# Recognition of a Legionella ThiJ/PfpI protease by a nanobody

The target was an intracellular protease of the ThiJ/PfpI family from Legionella, and the binder was a nanobody (VHH) of 122 residues.

Target sequence: MASLDGLKIAILLTDGFEQVEMVKPREALQSLGAQTFLISNKASVQGWNHTEKADFFKVDVFLENANPNEYDALLLPGGVRNPDTLRTIPEAIDFIKNIHEHHKVIGAICHGPWLLINAKIINARRLTSWPSIKIDLINAGGTWINRSVVQDRNIVTSRKPEDIPDFNQVLIEQLINYKKHHSHMKIEF

Starting nanobody: QVQLQESGGGSVQPGGSLTLSCAASGYIASDISMGWFRQAPGKENEGVAAIDGRSGTPTYADSVKGRFTISRDNAKDTVYLRMNSLKPEDTAIYYCASFELEGKTVRPIYYWGQGTQVTVSS

The predicted pose of the binder on its target:
């Protein structure tokens, strides 16, 4: 039985995501048995390689139909246009808030952490991001740390594509832990 | 990356005492709860003791009340479990964990240790 078998991972994105920041984490999670679902306000979304348009990806679930309770974790890829657009969509922010309220793992990379600002979930949190949005995170009450990956409780963040191996390692470790000690079970003292 | 490392396990006779400690490497928020779980052979994990991250209030499983004491040294990010009057039924692997605690309910566990064996036998 694969390490992440049975887990459902939401990947929330729209046009303009940095393609490797979606594809590489998705491949890593799928290789360990997780199911992944592209969730968007559009039927198809286009990736970018820096400043160049890249591939189109079919969306699995329309955002307006997505139930956050059905997912075990959330992945927020970067790119500039992707999170810049998503942060203005109330349904996207509500989805993120719901995942967070249930203490589920949230991985966000590059500019993806902008969405955490709009969800108002980074106050008193240690995290990282693409450096250009550092001041935005600080102004929203976060502590920005210049490391390849930063985990604070359920939130895992990274800065750029070169950080993806470290990002994946921490994300996988947290999902394995989640699966072993599923928070839906009532464990009482 | 946070790692939890238990120590202090071992073998004792019934009625004996042991103190377990759990050291964290890496950052753990001071308001996160920490505690101990155990797994006996052929049984599911059960909660033993927890200390609430915000209030510092300890909570114990009924089976250990009056015999076990949990404490936390936030300066060293270390949690202790003092176990007195040990019984054979306390034999288990004891795991340190860090988690959200709502009353007596754990939701969820963020960090989980490797475990340390406690054996109580004559």
């Amino acid at each position: 039985m694969a390490s992440l078998d049975g887990l459902k991972i939401a990947i929330l994105l729209t046009d303009g995501f940095e393609q490797v920041e979606m594809v590489k984490p998705r491949e890593a999670l799928q290789s360990l048995g997780a199911q992944t679902f592209l969730i968007s306000n559009k039927a198809s979304v286009q990736g970018w390689n820096h400043t160049e348009k890249a591939d189109f990806f079919k969306v699995d679930v329309f955002l307006e139909n997505a139930n956050p309770n059905e997912y075990d974790a959330l992945l927020l890829p970067g790119g500039v246009r992707n999170p810049d657009t998503l942060r203005t969509i109330p349904e996207a922010i509500d989805f993120i808030k719901n995942i967070h309220e249930h203490h589920k793992v949230i991985g966000a990379i590059c500019h993806g952490p902008w969405l955490l600002i709009n969800a108002k979930i980074i106050n008193a949190r240690r995290l990282t991001s693409w450096p250009s949005i550092k001041i935005d995170l600080i102004n929203a009450g976060g502590t920005w740390i210049n490391r390849s990956v930063v985990q604070d409780r359920n939130i895992v963040t990274s800065r750029k594509p070169e950080d993806i191996p470290d990002f994946n390692q921490v994300l996988i470790e947290q999902l394995i832990n989640y699966k072993k000690h599923h928070s839906h079970m009532k464990i009482e003292f | 990356q946070v790692q939890l490392q238990e120590s202090g396990g071992g073998s004792v006779q019934p009625g004996g005492s042991l103190t377990l400690s759990c050291a964290a490497s890496g950052y753990i928020a001071s308001d996160i709860s920490m505690g101990w779980f155990r797994q006996a052979p052929g049984k599911e994990n059960e909660g033993v003791a927890a200390i609430d991250g915000r209030s510092g209030t300890p909570t114990y499983a009924d089976s250990v009340k009056g015999r076990f004491t949990i404490s936390r040294d936030n300066a060293k990010d270390t949690v202790y479990l003092r176990m007195n009057s040990l019984k054979p039924e306390d034999t288990a692997i004891y795991y340190c964990a860090s988690f959200e605690l709502e009353g007596k309910t754990v939701r969820p566990i963020y960090y989980w240790g490797q475990g340390t064996q406690v054996t109580v036998s004559s």

Numbering runs sequentially along each chain and follows no antibody scheme. All structures and effects described here came from computation, and none was measured experimentally.

The site on the target comprised a strand-and-loop stretch from Q151 to N154, the loop residues H103 and R126, a helical surface including N177 and H181, and the C-terminal tail, which ends in I187, E188 and F189. In the starting model, the nanobody's CDR3 formed backbone hydrogen bonds with that tail, while its F37, A50, T59, F99, L101 and V106 gathered around target F189. Farther along CDR3, Y110 and Y111 lay against the strand-and-loop stretch.

Each design was made by substitution in the best nanobody so far, the incumbent, and was compared with it.

## 1. T105M and R107K

The CDR3 substitutions T105M and R107K left the predicted likelihood of binding about the same. Threonine 105 had rested against target K186, whereas methionine met I187. Either basic side chain at 107 only grazed target H103, and binder Y110 lost a backbone hydrogen bond to target N177. The starting nanobody remained the incumbent.

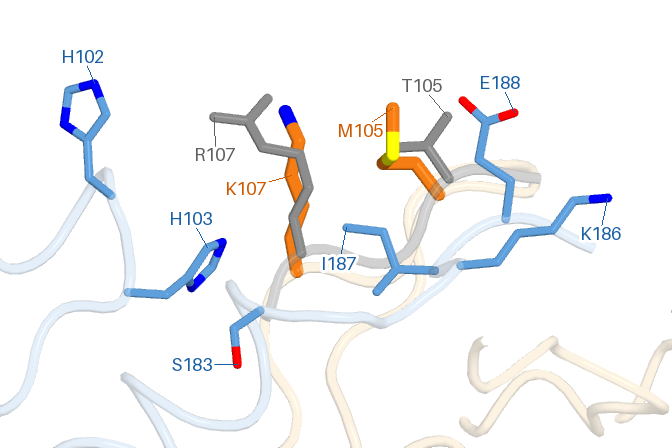
T105M and R107K near target H103, K186 and I187, with old side chains in gray, new ones in orange and target residues in blue. Dashes in these pictures mark polar contacts in a single prediction; the text follows the consensus of the predictions, so the two can differ.

## 2. F99R

F99R, in CDR3, had a negative predicted effect. The phenylalanine had lain against target F189, and with arginine the nanobody could not be placed reliably. A charged group was probably ill suited to the largely nonpolar cluster around that ring.

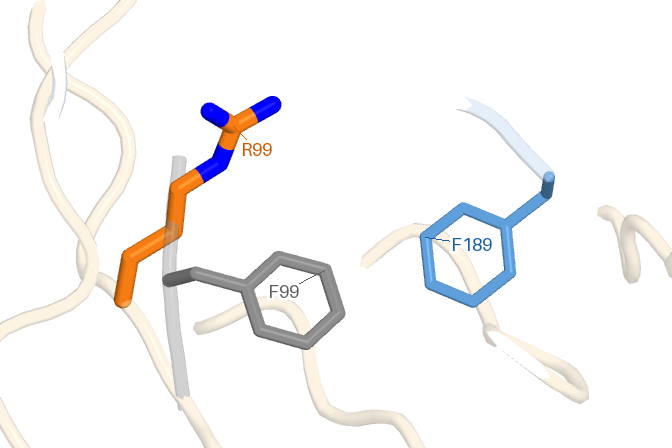
F99R beside target F189, with the variant laid onto the earlier design's pose.

## 3. A29E

With A29E in CDR1, the nanobody was less likely to bind, by the model. Alanine had made only marginal contact with target R153. Although glutamate can pair with arginine, no dependable complex emerged, and the sparse original contact did not explain why.

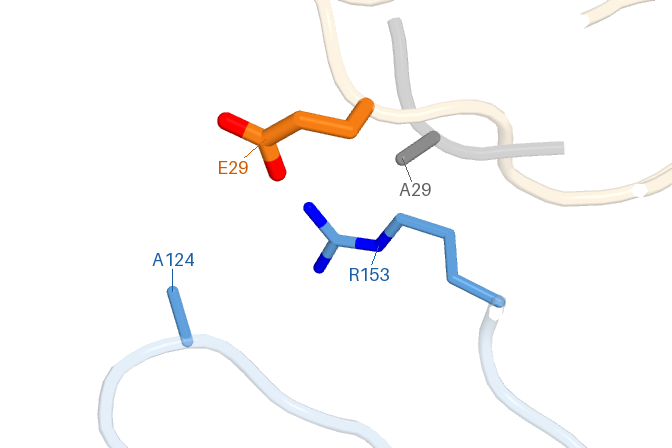
A29E with target A124 and R153.

## 4. Y27E and K104E

The predicted effect of Y27E in CDR1 with K104E in CDR3 was negative. Tyrosine had leaned on target R126, and the lysine's backbone had bonded to that of target F189. The variant's position was uncertain. Lost aromatic packing or an acid near the target's terminal carboxylate could have been responsible.

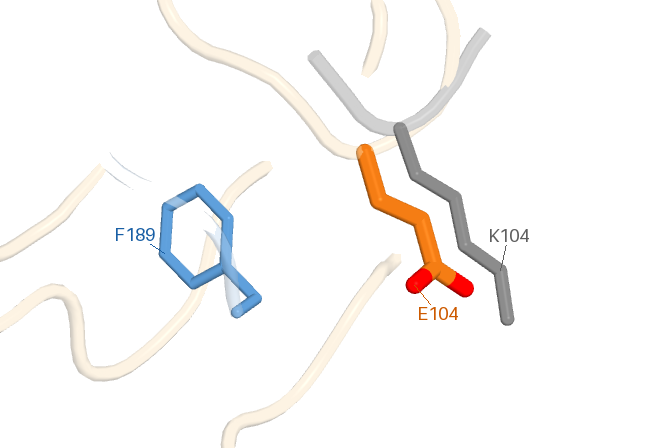
K104E beside target F189.

## 5. T105S

T105S made no appreciable difference to the prediction. Serine gave up threonine's packing against target K186 and only brushed I187 and E188, while framework E44 gained contact with target H184. The threonine methyl group seemed dispensable, but the substitution was not retained.

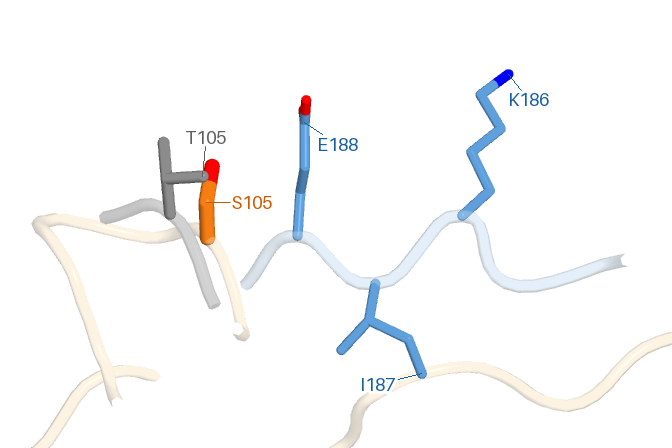
T105S with target K186, I187 and E188.

## 6. Y27P

Y27P made binding less likely, by the model. It removed the ring that had met target R126 and left no trustworthy binding geometry. Both designs lacking this tyrosine had fared poorly, suggesting that its packing mattered, although proline may also have distorted CDR1.

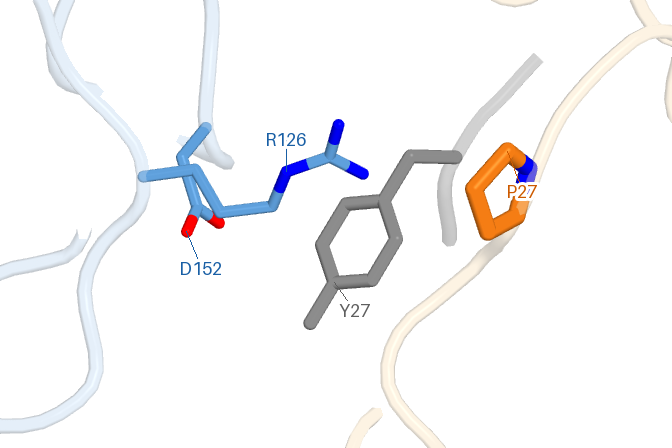
Y27P near target R126 and D152, with the variant laid onto the earlier design's pose.

## 7. K104R and P108G

Together, K104R and P108G in CDR3 had a large positive predicted effect, and this design became the incumbent. Arginine kept the backbone pairing with target F189, packed against that residue and added a hydrogen bond to its backbone. Glycine surrendered most of proline's contact with target H103, which binder R107 now engaged.

Elsewhere, binder I32 met target R153 as binder D31 lost its salt bridge there. Framework F37 shifted from target I187 to M185, and binder Y110 lost its backbone bond to target N177. Arginine's broad, hydrogen-bonding guanidinium group and glycine's flexibility may both have helped, but their shares could not be separated.

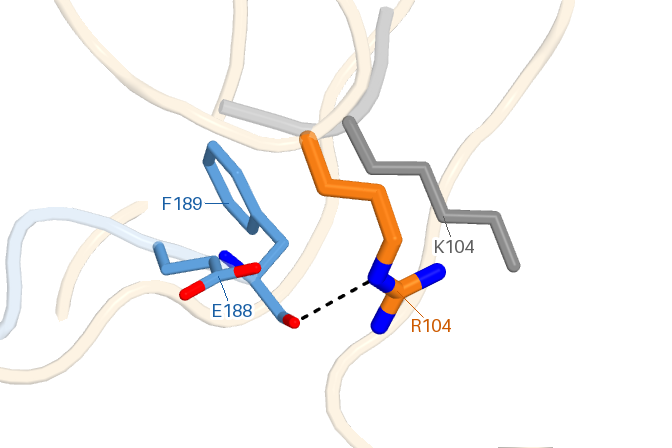
K104R with target E188 and F189.

## 8. V106Y and Y111Q

The design carrying V106Y and Y111Q was less likely to bind than the new incumbent, by the model. Valine 106 had touched target F189, but the larger tyrosine lay along M185, K186 and I187. Glutamine 111 scarcely reached target Q151 and lacked tyrosine's hydrogen bond to the R153 backbone. Either change could have outweighed the return of binder D31's salt bridge.

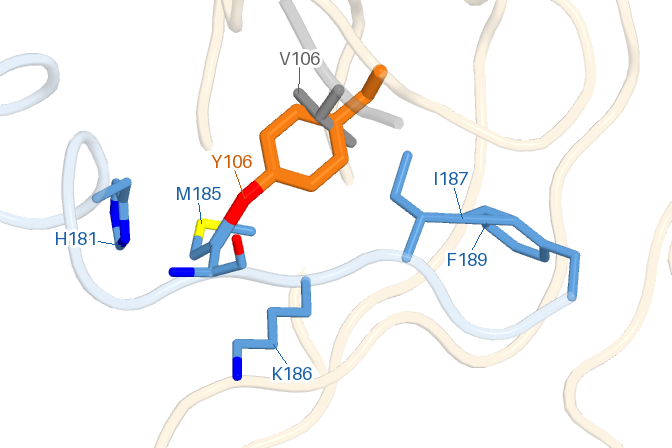
V106Y among target M185, K186, I187 and F189.

## 9. T105D and Y111W

Combining T105D with Y111W gave a negative predicted effect. Aspartate brought a like charge close to target E188. Tryptophan preserved the packing against target Q151 but lost the hydrogen bond to the R153 backbone. Repulsion and the missing bond were both plausible causes.

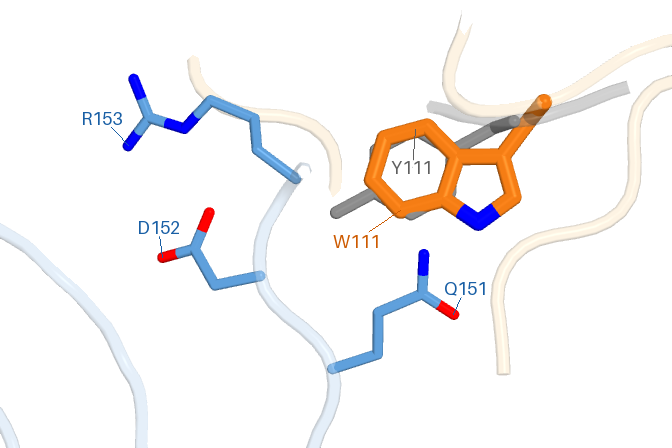
Y111W with target Q151, D152 and R153.

## 10. R107T and Y110Q

By the model, R107T with Y110Q made binding far less likely. Both original residues had contacted target H103, with the tyrosine also hydrogen bonding to it and lying against R153 and N154. The variant had no reliable placement, perhaps because the smaller side chains could not span these two parts of the site.

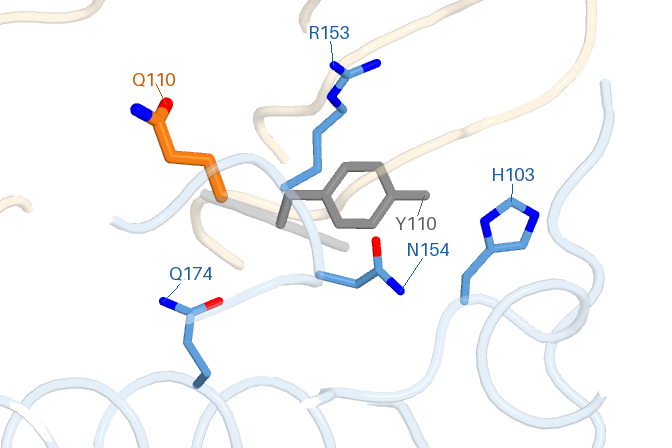
Y110Q with target H103, R153 and N154.

## 11. I32L and F99L

I32L in CDR1 and F99L in CDR3 had a positive predicted effect, and both were carried forward. Leucine 32 rested against target R153, as isoleucine had, while leucine 99 retained little of phenylalanine's contact with target F189. These contacts offered no clear explanation for the gain.

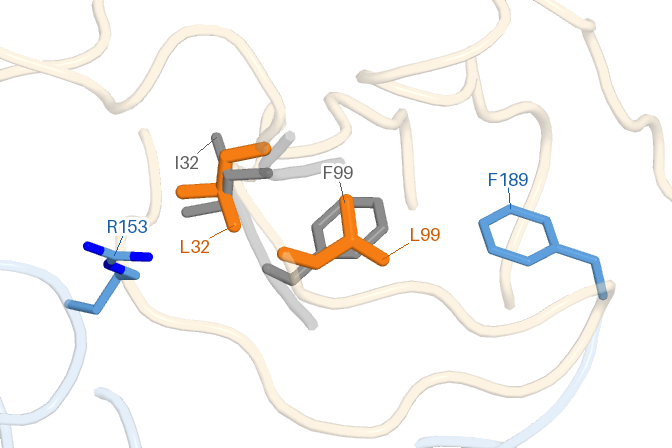
I32L and F99L with target R153 and F189.

## 12. V106I

V106I produced a nanobody more likely to bind, by the model, and it became the incumbent. Isoleucine preserved valine's backbone bond with target I187 and its packing against I187 and F189. Binder T105 gained a hydrogen bond to target E188, while framework F37 lost contact with F189. One more carbon on a β-branched side chain may have improved the fit without disturbing the backbone pairing.

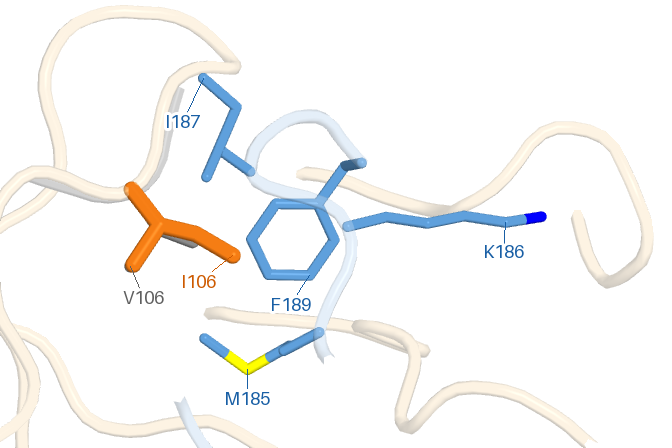
V106I among target M185, K186, I187 and F189.

## 13. L101Y and Y111T

For L101Y with Y111T, both in CDR3, the predicted effect was strongly negative. Position 101 still contacted target F189. Threonine 111, however, lost both the packing against target Q151 and the bond to the R153 backbone, and merely skimmed N177. The contacts pointed toward position 111, though a cost from the bulkier residue at 101 could not be excluded.

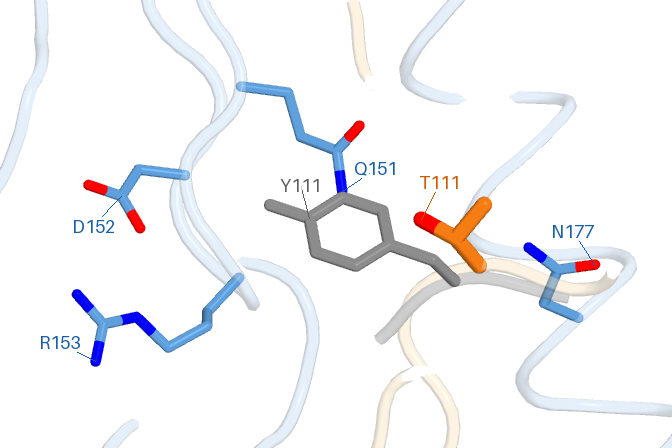
Y111T with target Q151, R153 and N177.

## 14. T59D and Y111R

T59D in CDR2, paired with Y111R, left the nanobody much less likely to bind, by the model. Threonine had bordered target F189, tyrosine had engaged Q151 and R153, and no convincing complex was found without them. Placing a charge at either packing position may have been costly.

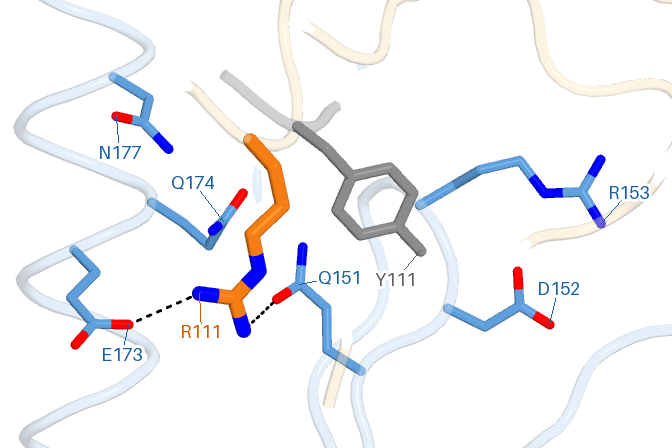
Y111R with target Q151, R153, E173 and Q174.

## 15. R104Y

The substitution R104Y was negative in its predicted effect. Tyrosine made only glancing contact with target F189 and kept neither of arginine's hydrogen bonds. The bond from binder T105 to target E188 also disappeared, as did the contact of framework W112 with target M185. An aromatic ring apparently could not reproduce arginine's hold on the chain end.

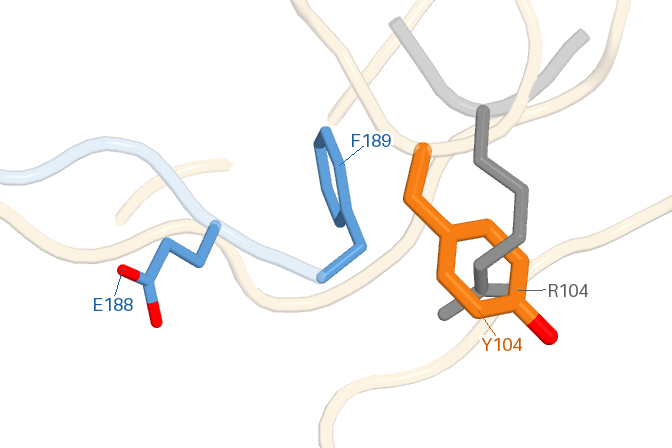
R104Y with target E188 and F189.

## 16. L99F

L99F, a return to the starting residue, had a positive predicted effect and entered the incumbent. Packing against target F189 was restored, and binder E100 gained a hydrogen bond to target H103. By inference, the gain in design 11 had probably come from I32L, with F99L carried along at a cost.

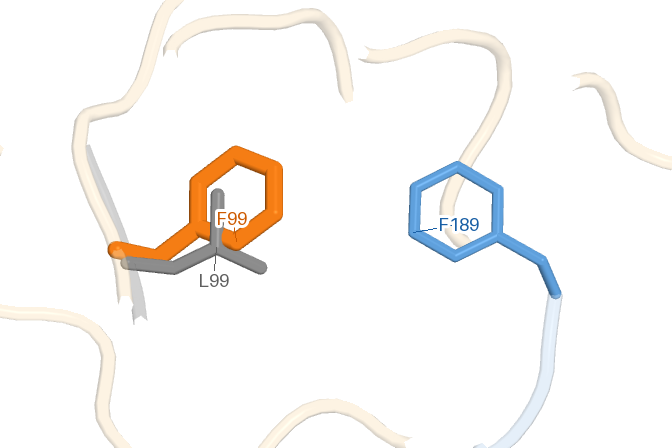
L99F beside target F189.

## 17. Y111F

With Y111F, the model made binding less likely. The ring still lay against target Q151, but without the hydroxyl, the hydrogen bond to the R153 backbone was gone. Salt bridges from binder D31 and E100 to target R153 did not compensate, even with a new backbone bond from binder Y110 to target Q174. This single substitution gave the cleanest evidence that the hydroxyl mattered.

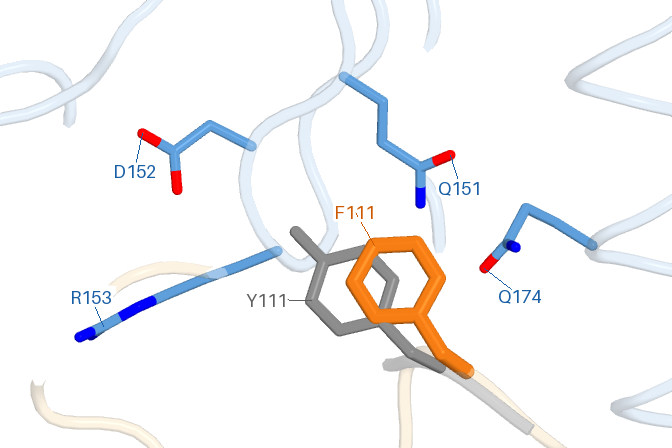
Y111F with target Q151, R153 and Q174.

## 18. L32I and R104K

The reversions L32I and R104K had a large negative predicted effect. Position 32 stayed against target R153. Lysine 104 kept the backbone pairing with target F189 but lost arginine's packing and additional hydrogen bond, and framework contacts with target K180 and K186 fell away. The result was consistent with a role for arginine, although it isolated neither substitution.

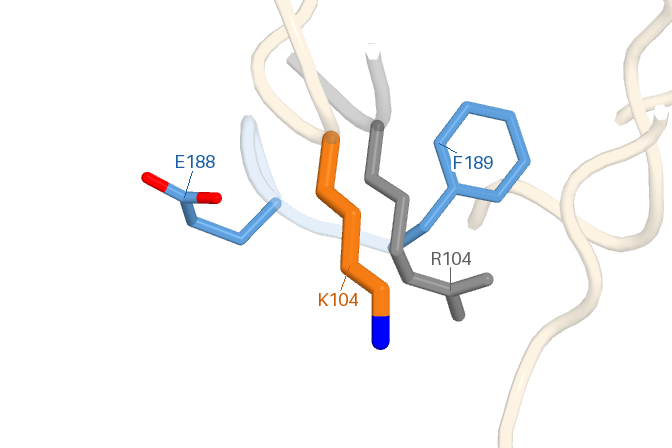
R104K with target E188 and F189.

## The resulting nanobody

Design 16 was the best overall and, by the model, was far more likely to bind than the starting nanobody. It carried I32L, K104R, V106I and P108G.

Final sequence: QVQLQESGGGSVQPGGSLTLSCAASGYIASDLSMGWFRQAPGKENEGVAAIDGRSGTPTYADSVKGRFTISRDNAKDTVYLRMNSLKPEDTAIYYCASFELEGRTIRGIYYWGQGTQVTVSS

Its confidently predicted interface extended beyond the CDRs. Framework N45 formed backbone hydrogen bonds with target H184 and K186, framework E46 made a salt bridge with K186, and framework Y95 and W112 lay against the target helix around H181.

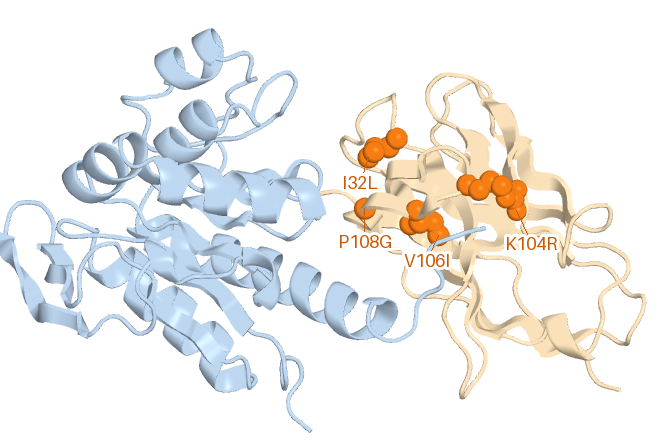
The whole final complex, with the target in pale blue, the binder in pale orange and side chains that differ from the start as orange spheres.

## What the target asked of a binder

The predictions favored a close hold on the target's tail. On the binder, this meant arginine at 104 to bond with and pack against target F189, isoleucine at 106 alongside target I187, and phenylalanine at 99 within the cluster that included A50, T59 and L101. Around target Q151 and R153, they favored tyrosine at 111, with its hydroxyl, and probably leucine at 32. The binder's tyrosines at 27 and 110 appeared worth keeping, whereas glycine at 108 was supported only in combination with arginine at 104.

Binder position 105 tolerated neutral replacements. The predictions disfavored designs that put new charges into the cluster around target F189, an acid beside target E188, or glutamate at binder position 27 or 29. The salt bridge from binder D31 to target R153 reappeared in several poorer designs, and it never made up for replacing Y111.